# Designing an antibody Fv against an actinomycete acyl carrier protein

This site on an actinomycete acyl carrier protein mixes acidic side chains with exposed hydrophobic ones, spread over helices and loops. A binder had to cover the nonpolar surface while compensating any carboxylates and backbone groups that it cut off from water.

Target sequence: MEAQVRTILREHSGLGNAVRAIGIHDSLWLMGMTSAASVEVMLALESTFGFEFPDSELRHATFASIFSIVRSVRDLTGSVAR

Starting Fv: VH: QVQLKQSDAELVKPGASVKISCKASGYTSSPYYMHWVKQKPEQGLDWIGYIYSSNGETKYNEKFKDKVTLTADKSSSTASMHLNSLTSEDSAVYFCKRRFKPHLYWGQGTTLTVSS VL: DILMTQSHKFMSTSVGDRVSITCKASQDYDGLRAWYQQKPGRSPKVLIYSPPPGYTGVPDRFTGSGSGTDFTLTISNVQSEDLTDYFCQQASPKSITFGVGTKLELK

All structures and binding effects described here were computed, not observed. Binder residues carry the prefix VH or VL, and residues without one belong to the target. Numbering runs sequentially along each chain, not by an antibody scheme. Each variant was made from, and compared with, the best design at that point, called the template.

## The light-chain loops and the tip of CDR-H3

VL G54D placed a carboxylate in CDR-L2, where the glycine had no stable contact with the target. The replacement was predicted to preserve affinity. The aspartate found no partner either, probably because it lay too far from the site, and the template was unchanged.

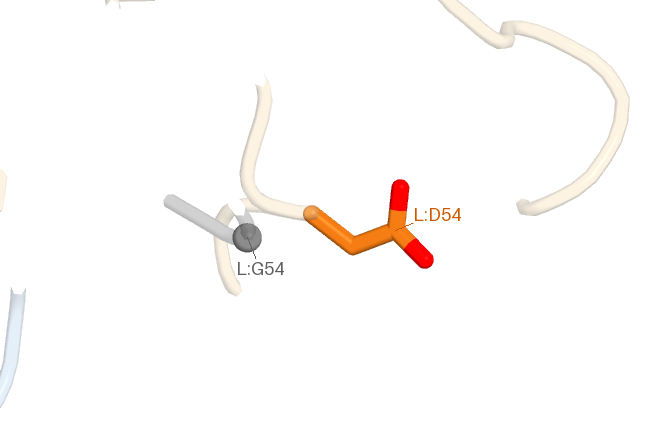
VL G54D, with the old residue in gray overlaid on the new pose in orange; target residues, blue in other close-ups, are too distant to appear. The close-ups each come from a single predicted structure, whose polar contacts are dashed; only those that persist from model to model count as bonds in the text.

VH K101N + VL D30W changed two charged residues. The CDR-H3 lysine had lain against L43 and formed a salt bridge with E46, while the CDR-L1 aspartate had touched R59 and H60 and hydrogen-bonded to the backbone of H60 and A61. In the models, the pair hurt binding severely and was dropped.

The asparagine hydrogen-bonded to E46, and the tryptophan spread over S35, V39, M42, L58 and F63 with a hydrogen bond to S38. However, the Fv shifted, breaking the hydrogen bonds from VH Y52 to E52 and from VL Y49 to D55. The new packing may not have repaid the lost polar contacts, though neither replacement was tested alone.

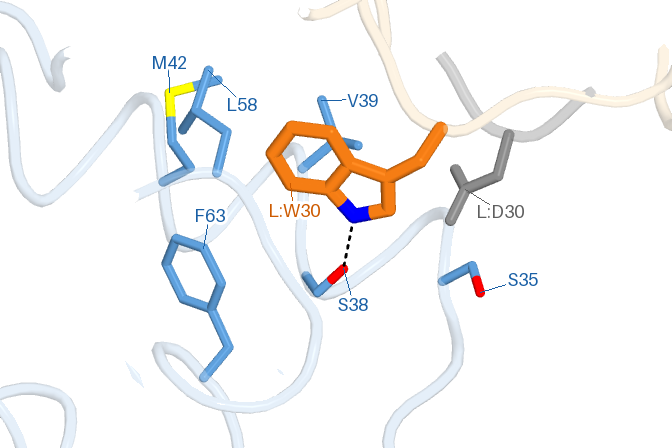
VL D30W among S35, S38, V39, M42, L58 and F63, with the old binder overlaid on the new pose.

## The heavy chain around target E52

VH Y52D replaced the CDR-H2 tyrosine that hydrogen-bonded to the backbone of E52. This variant was predicted to bind far more loosely and gave no reliable pose. Aspartate was probably too short to make the same bond, and it brought negative charge toward an acidic loop.

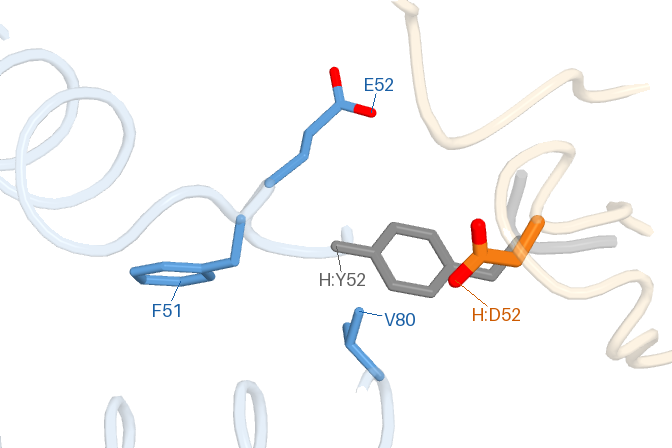
VH Y52D beside target F51, E52 and V80.

VH R99D reversed the charge of the CDR-H3 arginine that paired with E46 and rested on E52. By computation, it appeared to compromise binding badly. The complex could not be placed with confidence, but repulsion from the surrounding target carboxylates was a plausible cause.

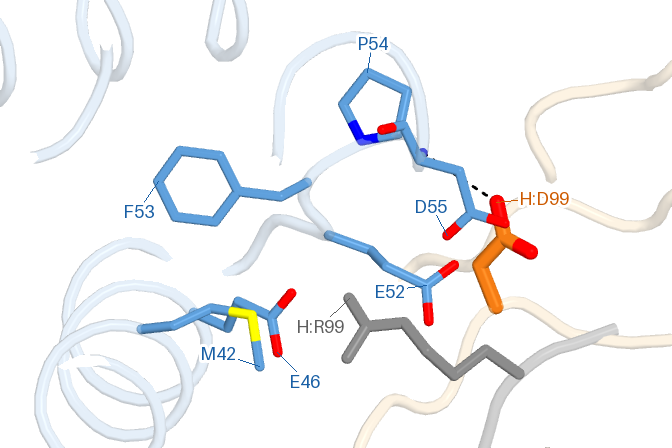
VH R99D with M42, E46, E52, F53, P54 and D55.

VH S30T added a methyl group to a CDR-H1 residue with no persistent target contact. Affinity was expected to stay about the same. The threonine also stayed clear of the target. Contacts appeared between VH R99 and M42 and between VL P53 and A36 without evident benefit, so the serine was retained.

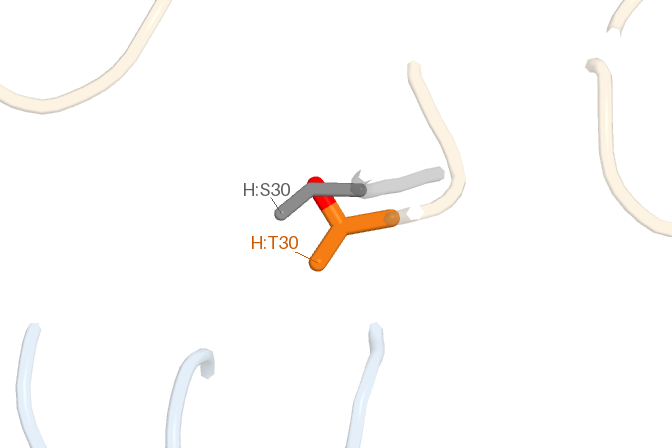
VH S30T, with no target residue near enough to draw.

VH Y33N removed a CDR-H1 ring from a residue that lay along E52, F53 and P54 and hydrogen-bonded to E52 through its own backbone. The replacement greatly hurt predicted binding and left the pose uncertain. A small amide presumably could not supply the broad surface that tyrosine laid against this loop.

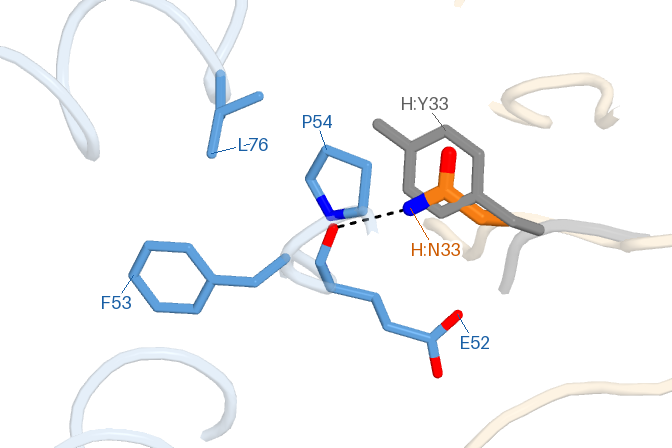
VH Y33N near E52, F53, P54 and L76.

VH Y33L + VL G31S put a branched hydrophobe at the same position and a serine in CDR-L1, where glycine had only grazed L58 and R59. Modelled binding was much looser, again without a dependable pose. The serine's share was unknown, but both losses of VH Y33 were consistent with a need for its flat ring.

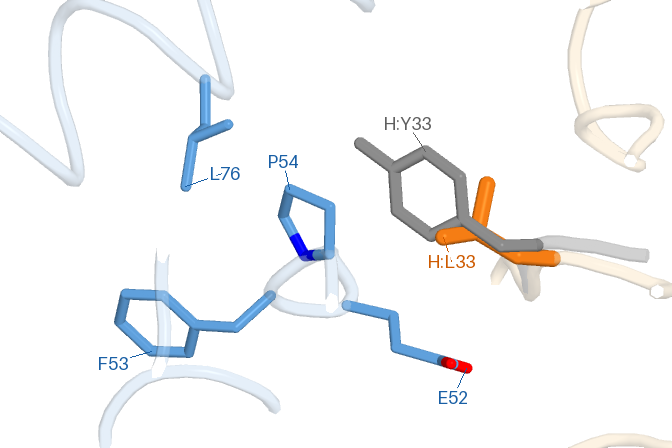
VH Y33L near E52, F53, P54 and L76.

## Between target E46 and D55

VH R99Q exchanged the arginine that contacted E46 and E52 for a neutral polar residue. In the calculations, it appeared to compromise binding. The glutamine hydrogen-bonded to D55, but the E46 salt bridge was gone, and VH K101 no longer packed against E46. The penalty was milder than with aspartate, perhaps because the charge was removed without being reversed.

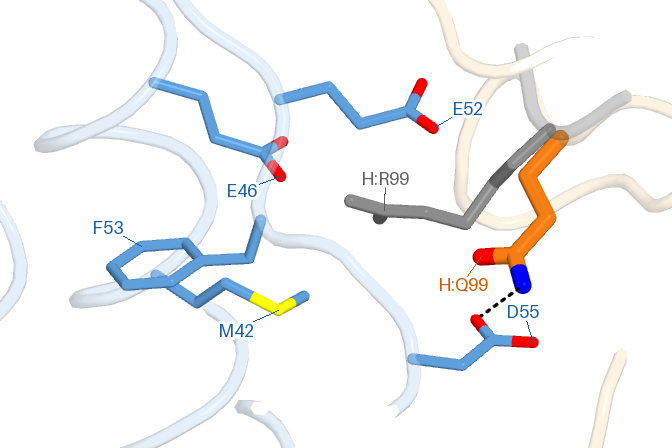
VH R99Q with M42, E46, E52, F53 and D55.

VL Y49F + VL P93S altered a framework tyrosine that hydrogen-bonded to D55 and touched L58, along with a CDR-L3 proline that brushed S56. The pair was predicted to leave affinity about level and was not carried forward. Phenylalanine kept the L58 contact, and serine stayed at the fringe of S56. The tyrosine hydroxyl seemed dispensable, possibly because D55 already had a charged partner in VH K97.

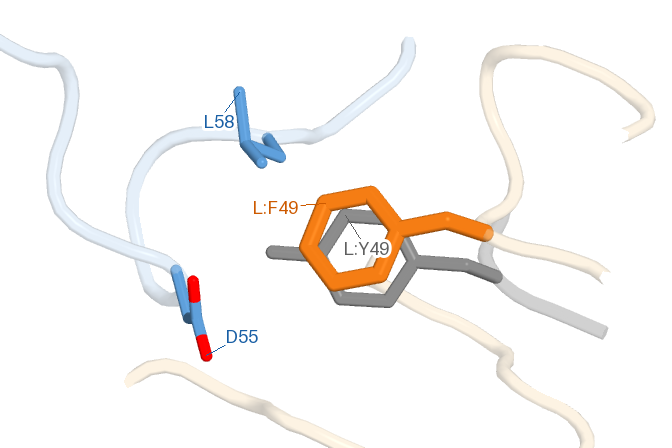
VL Y49F beside D55 and L58.

VH R99Y + VL P93N replaced the arginine at E46 and E52 and the proline bordering S56. When evaluated computationally, the pair hurt binding severely, and no trustworthy pose emerged. The earlier results at both positions made loss of the arginine the likelier cause, although this variant did not isolate it.

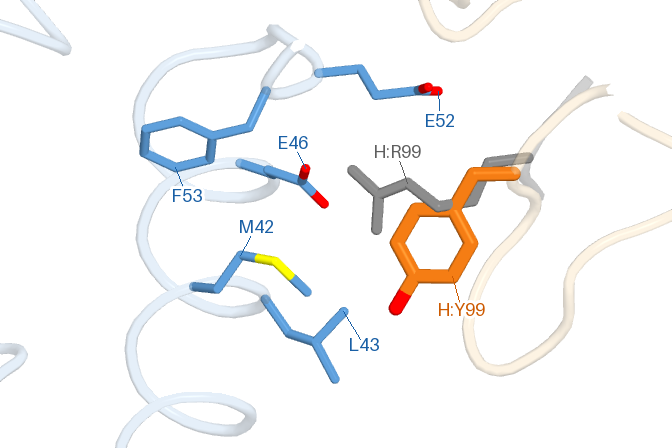
VH R99Y with M42, L43, E46, E52 and F53.

## The light chain over target D55 to F63

VL G31P + VL I96S changed the CDR-L1 glycine that skimmed L58 and R59 and a CDR-L3 isoleucine with no lasting target contact. The pair was predicted to bind more tightly and became the template.

The proline settled against R59 and H60, while VL D30 lost its contacts with them. VL Y29 also reached R59, and VL R33 packed against D55 and hydrogen-bonded to its backbone. Proline restricts a backbone that glycine leaves flexible, so it may have held CDR-L1 in a more useful shape. An indirect contribution from VL I96S could not be excluded.

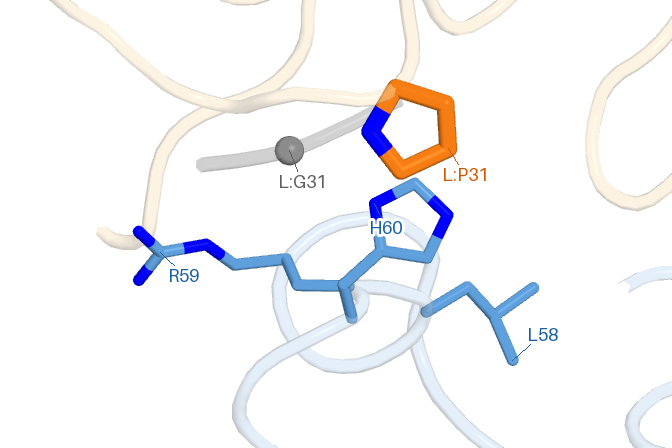
VL G31P with L58, R59 and H60, with the old binder overlaid on the new pose.

VL A91H enlarged a CDR-L3 residue that sat against D55. In the models, it appeared to weaken binding, and alanine was kept. Histidine still touched D55, but VL R33 lost its hydrogen bond there and VL P31 left R59 and H60, while VL P52 gained a contact with S35. The ring may have crowded the new CDR-L1 arrangement.

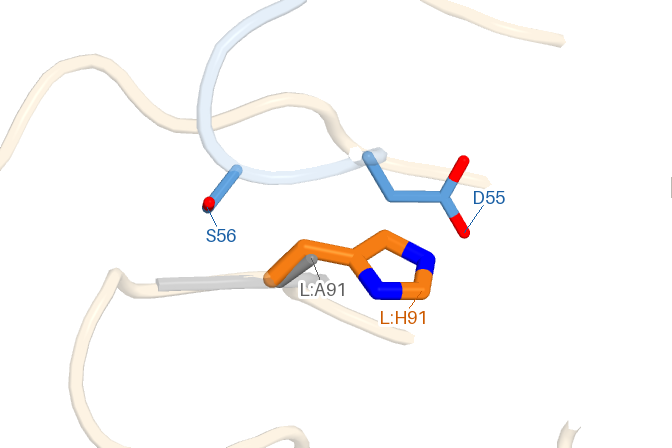
VL A91H beside D55 and S56.

VL P51F put an aromatic side chain in CDR-L2, where the template's proline touched V39 and L58. It was predicted to enhance affinity and joined the template.

The phenylalanine reached W29, S38, L58, R59 and F63. Elsewhere, VL R33 formed a salt bridge with D55, VH R99 met L58, and VH P31 met target F51, although VL Y29 and VL P31 lost their packing around R59. The gain probably came from covering a largely hydrophobic patch that proline was too small to span.

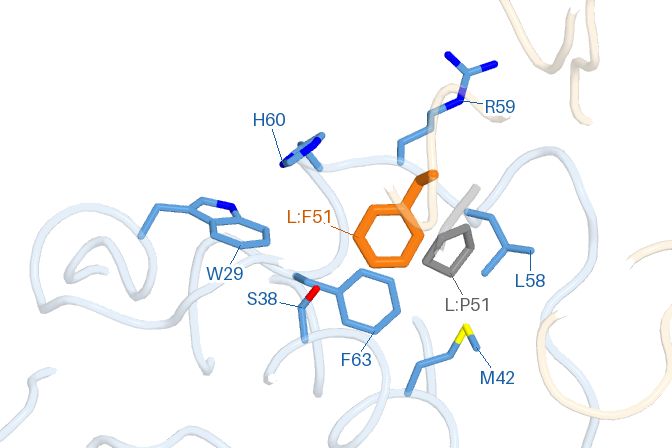
VL P51F among W29, S38, M42, L58, R59, H60 and F63.

## The target's carboxylates and their neighbours

VH R99F replaced an arginine that, in this template, lay against E52 and L58 without a steady salt bridge. The replacement sharply hurt computed binding, and the pose was unresolved. Together with the aspartate, glutamine and tyrosine variants, this suggested that the acidic surroundings favored a long, positive side chain even when no single ion pair persisted.

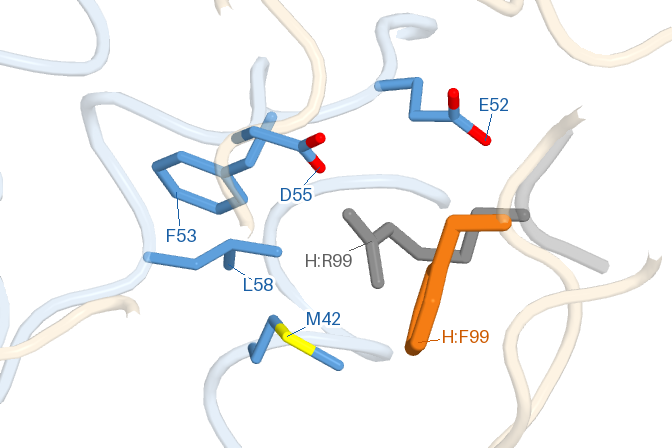
VH R99F overlaid on the template's pose, with M42, E52, F53, D55 and L58.

VH Y52P + VL R33K removed the tyrosine bonded to the E52 backbone and the arginine that paired with D55 and touched L58. The variant was expected to bind far more loosely and had no credible pose. Proline lacks the tyrosine's hydroxyl, and lysine keeps the charge but not the flat guanidinium group, so either change could have been responsible.

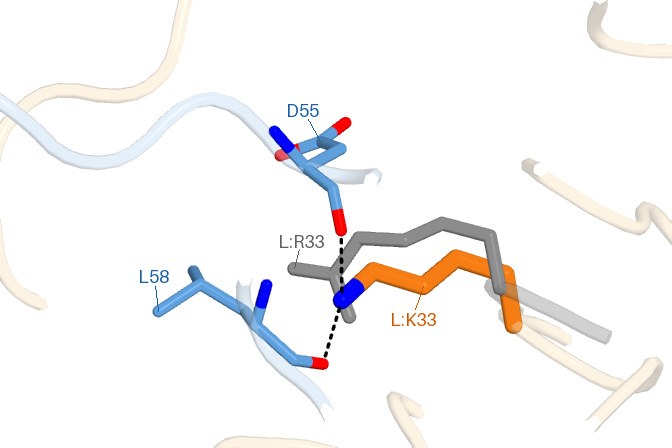
VL R33K beside D55 and L58.

VH K97H changed the lysine at the base of CDR-H3 that formed a salt bridge with D55. By prediction, it appeared to compromise binding heavily, leaving no well-defined complex. Histidine is shorter and mostly uncharged at neutral pH, so it probably could not sustain the ion pair.

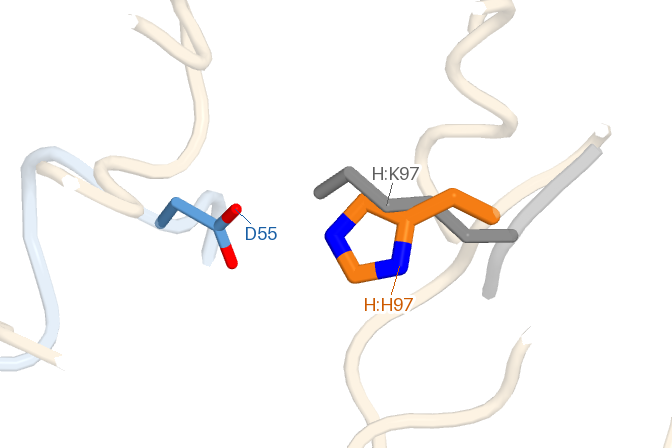
VH K97H overlaid on the template's pose, with D55.

VH P102R introduced a long cation into CDR-H3, where proline had made only glancing contact with V39 and M42. It was predicted to enhance affinity and was carried into the template. The arginine lay along V39 and formed a salt bridge with E40. VH R99 gained a hydrogen bond to the F53 backbone and VL Y29 returned to R59, while VL P53 left S35. Arginine likely suited this spot because its aliphatic stem could cover the valine while its tip reached a previously unengaged carboxylate.

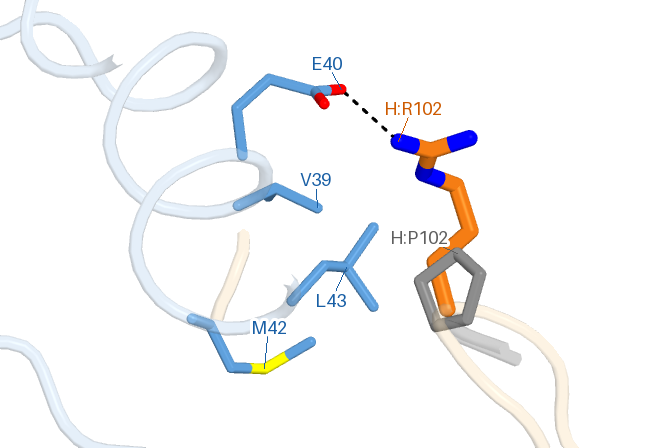
VH P102R with V39, E40, M42 and L43.

VH Y32H + VL A91P changed a CDR-H1 tyrosine at the edge of E52 and the alanine against D55. The pair hurt modelled binding and was set aside. Both new residues kept those contacts, but VH P31 came away from G50 and F51, and VL R33 lost its packing on D55. As with histidine, replacing VL A91 may have disturbed the fit around D55, though the heavy-chain replacement could also have contributed.

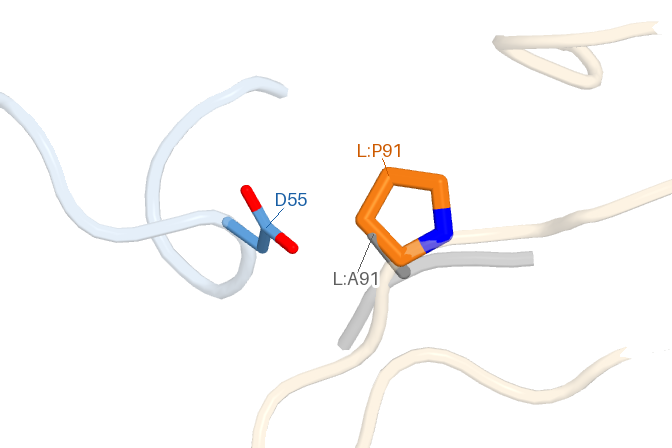
VL A91P beside D55, with the old binder overlaid on the new pose.

## The whole interface

The best design carried VH P102R + VL G31P + VL P51F + VL I96S and was predicted to bind far better than the starting Fv, with a confidently modelled interface.

Final Fv: VH: QVQLKQSDAELVKPGASVKISCKASGYTSSPYYMHWVKQKPEQGLDWIGYIYSSNGETKYNEKFKDKVTLTADKSSSTASMHLNSLTSEDSAVYFCKRRFKRHLYWGQGTTLTVSS VL: DILMTQSHKFMSTSVGDRVSITCKASQDYDPLRAWYQQKPGRSPKVLIYSFPPGYTGVPDRFTGSGSGTDFTLTISNVQSEDLTDYFCQQASPKSSTFGVGTKLELK

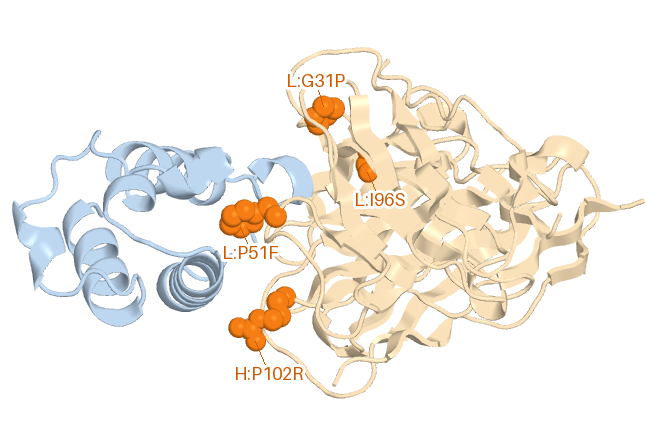
The final complex, with the target in pale blue, the binder in pale orange and side chains that differ from the start as orange spheres.

The predictions favored positive side chains facing the target's carboxylates: VH K97 and VL R33 at D55, VH R99 near E46 and E52, and VH R102 at E40. They also favored aromatic residues on both flanks, with VH Y33 and VH Y52 along the E52 loop and VL F51 over L58 and F63. A small alanine was preferred at VL 91, and VL P31 was supported only in combination with VL S96.

The models argued against acidic replacements at VH 52 and VH 99, loss of charge at VH 97 or VH 99, removal of the ring at VH 33, and added bulk at VL 91. Extra hydrophobic contact was favored when the polar contacts around E52 and D55 stayed in place, but not in the variant where the Fv shifted and broke some of them.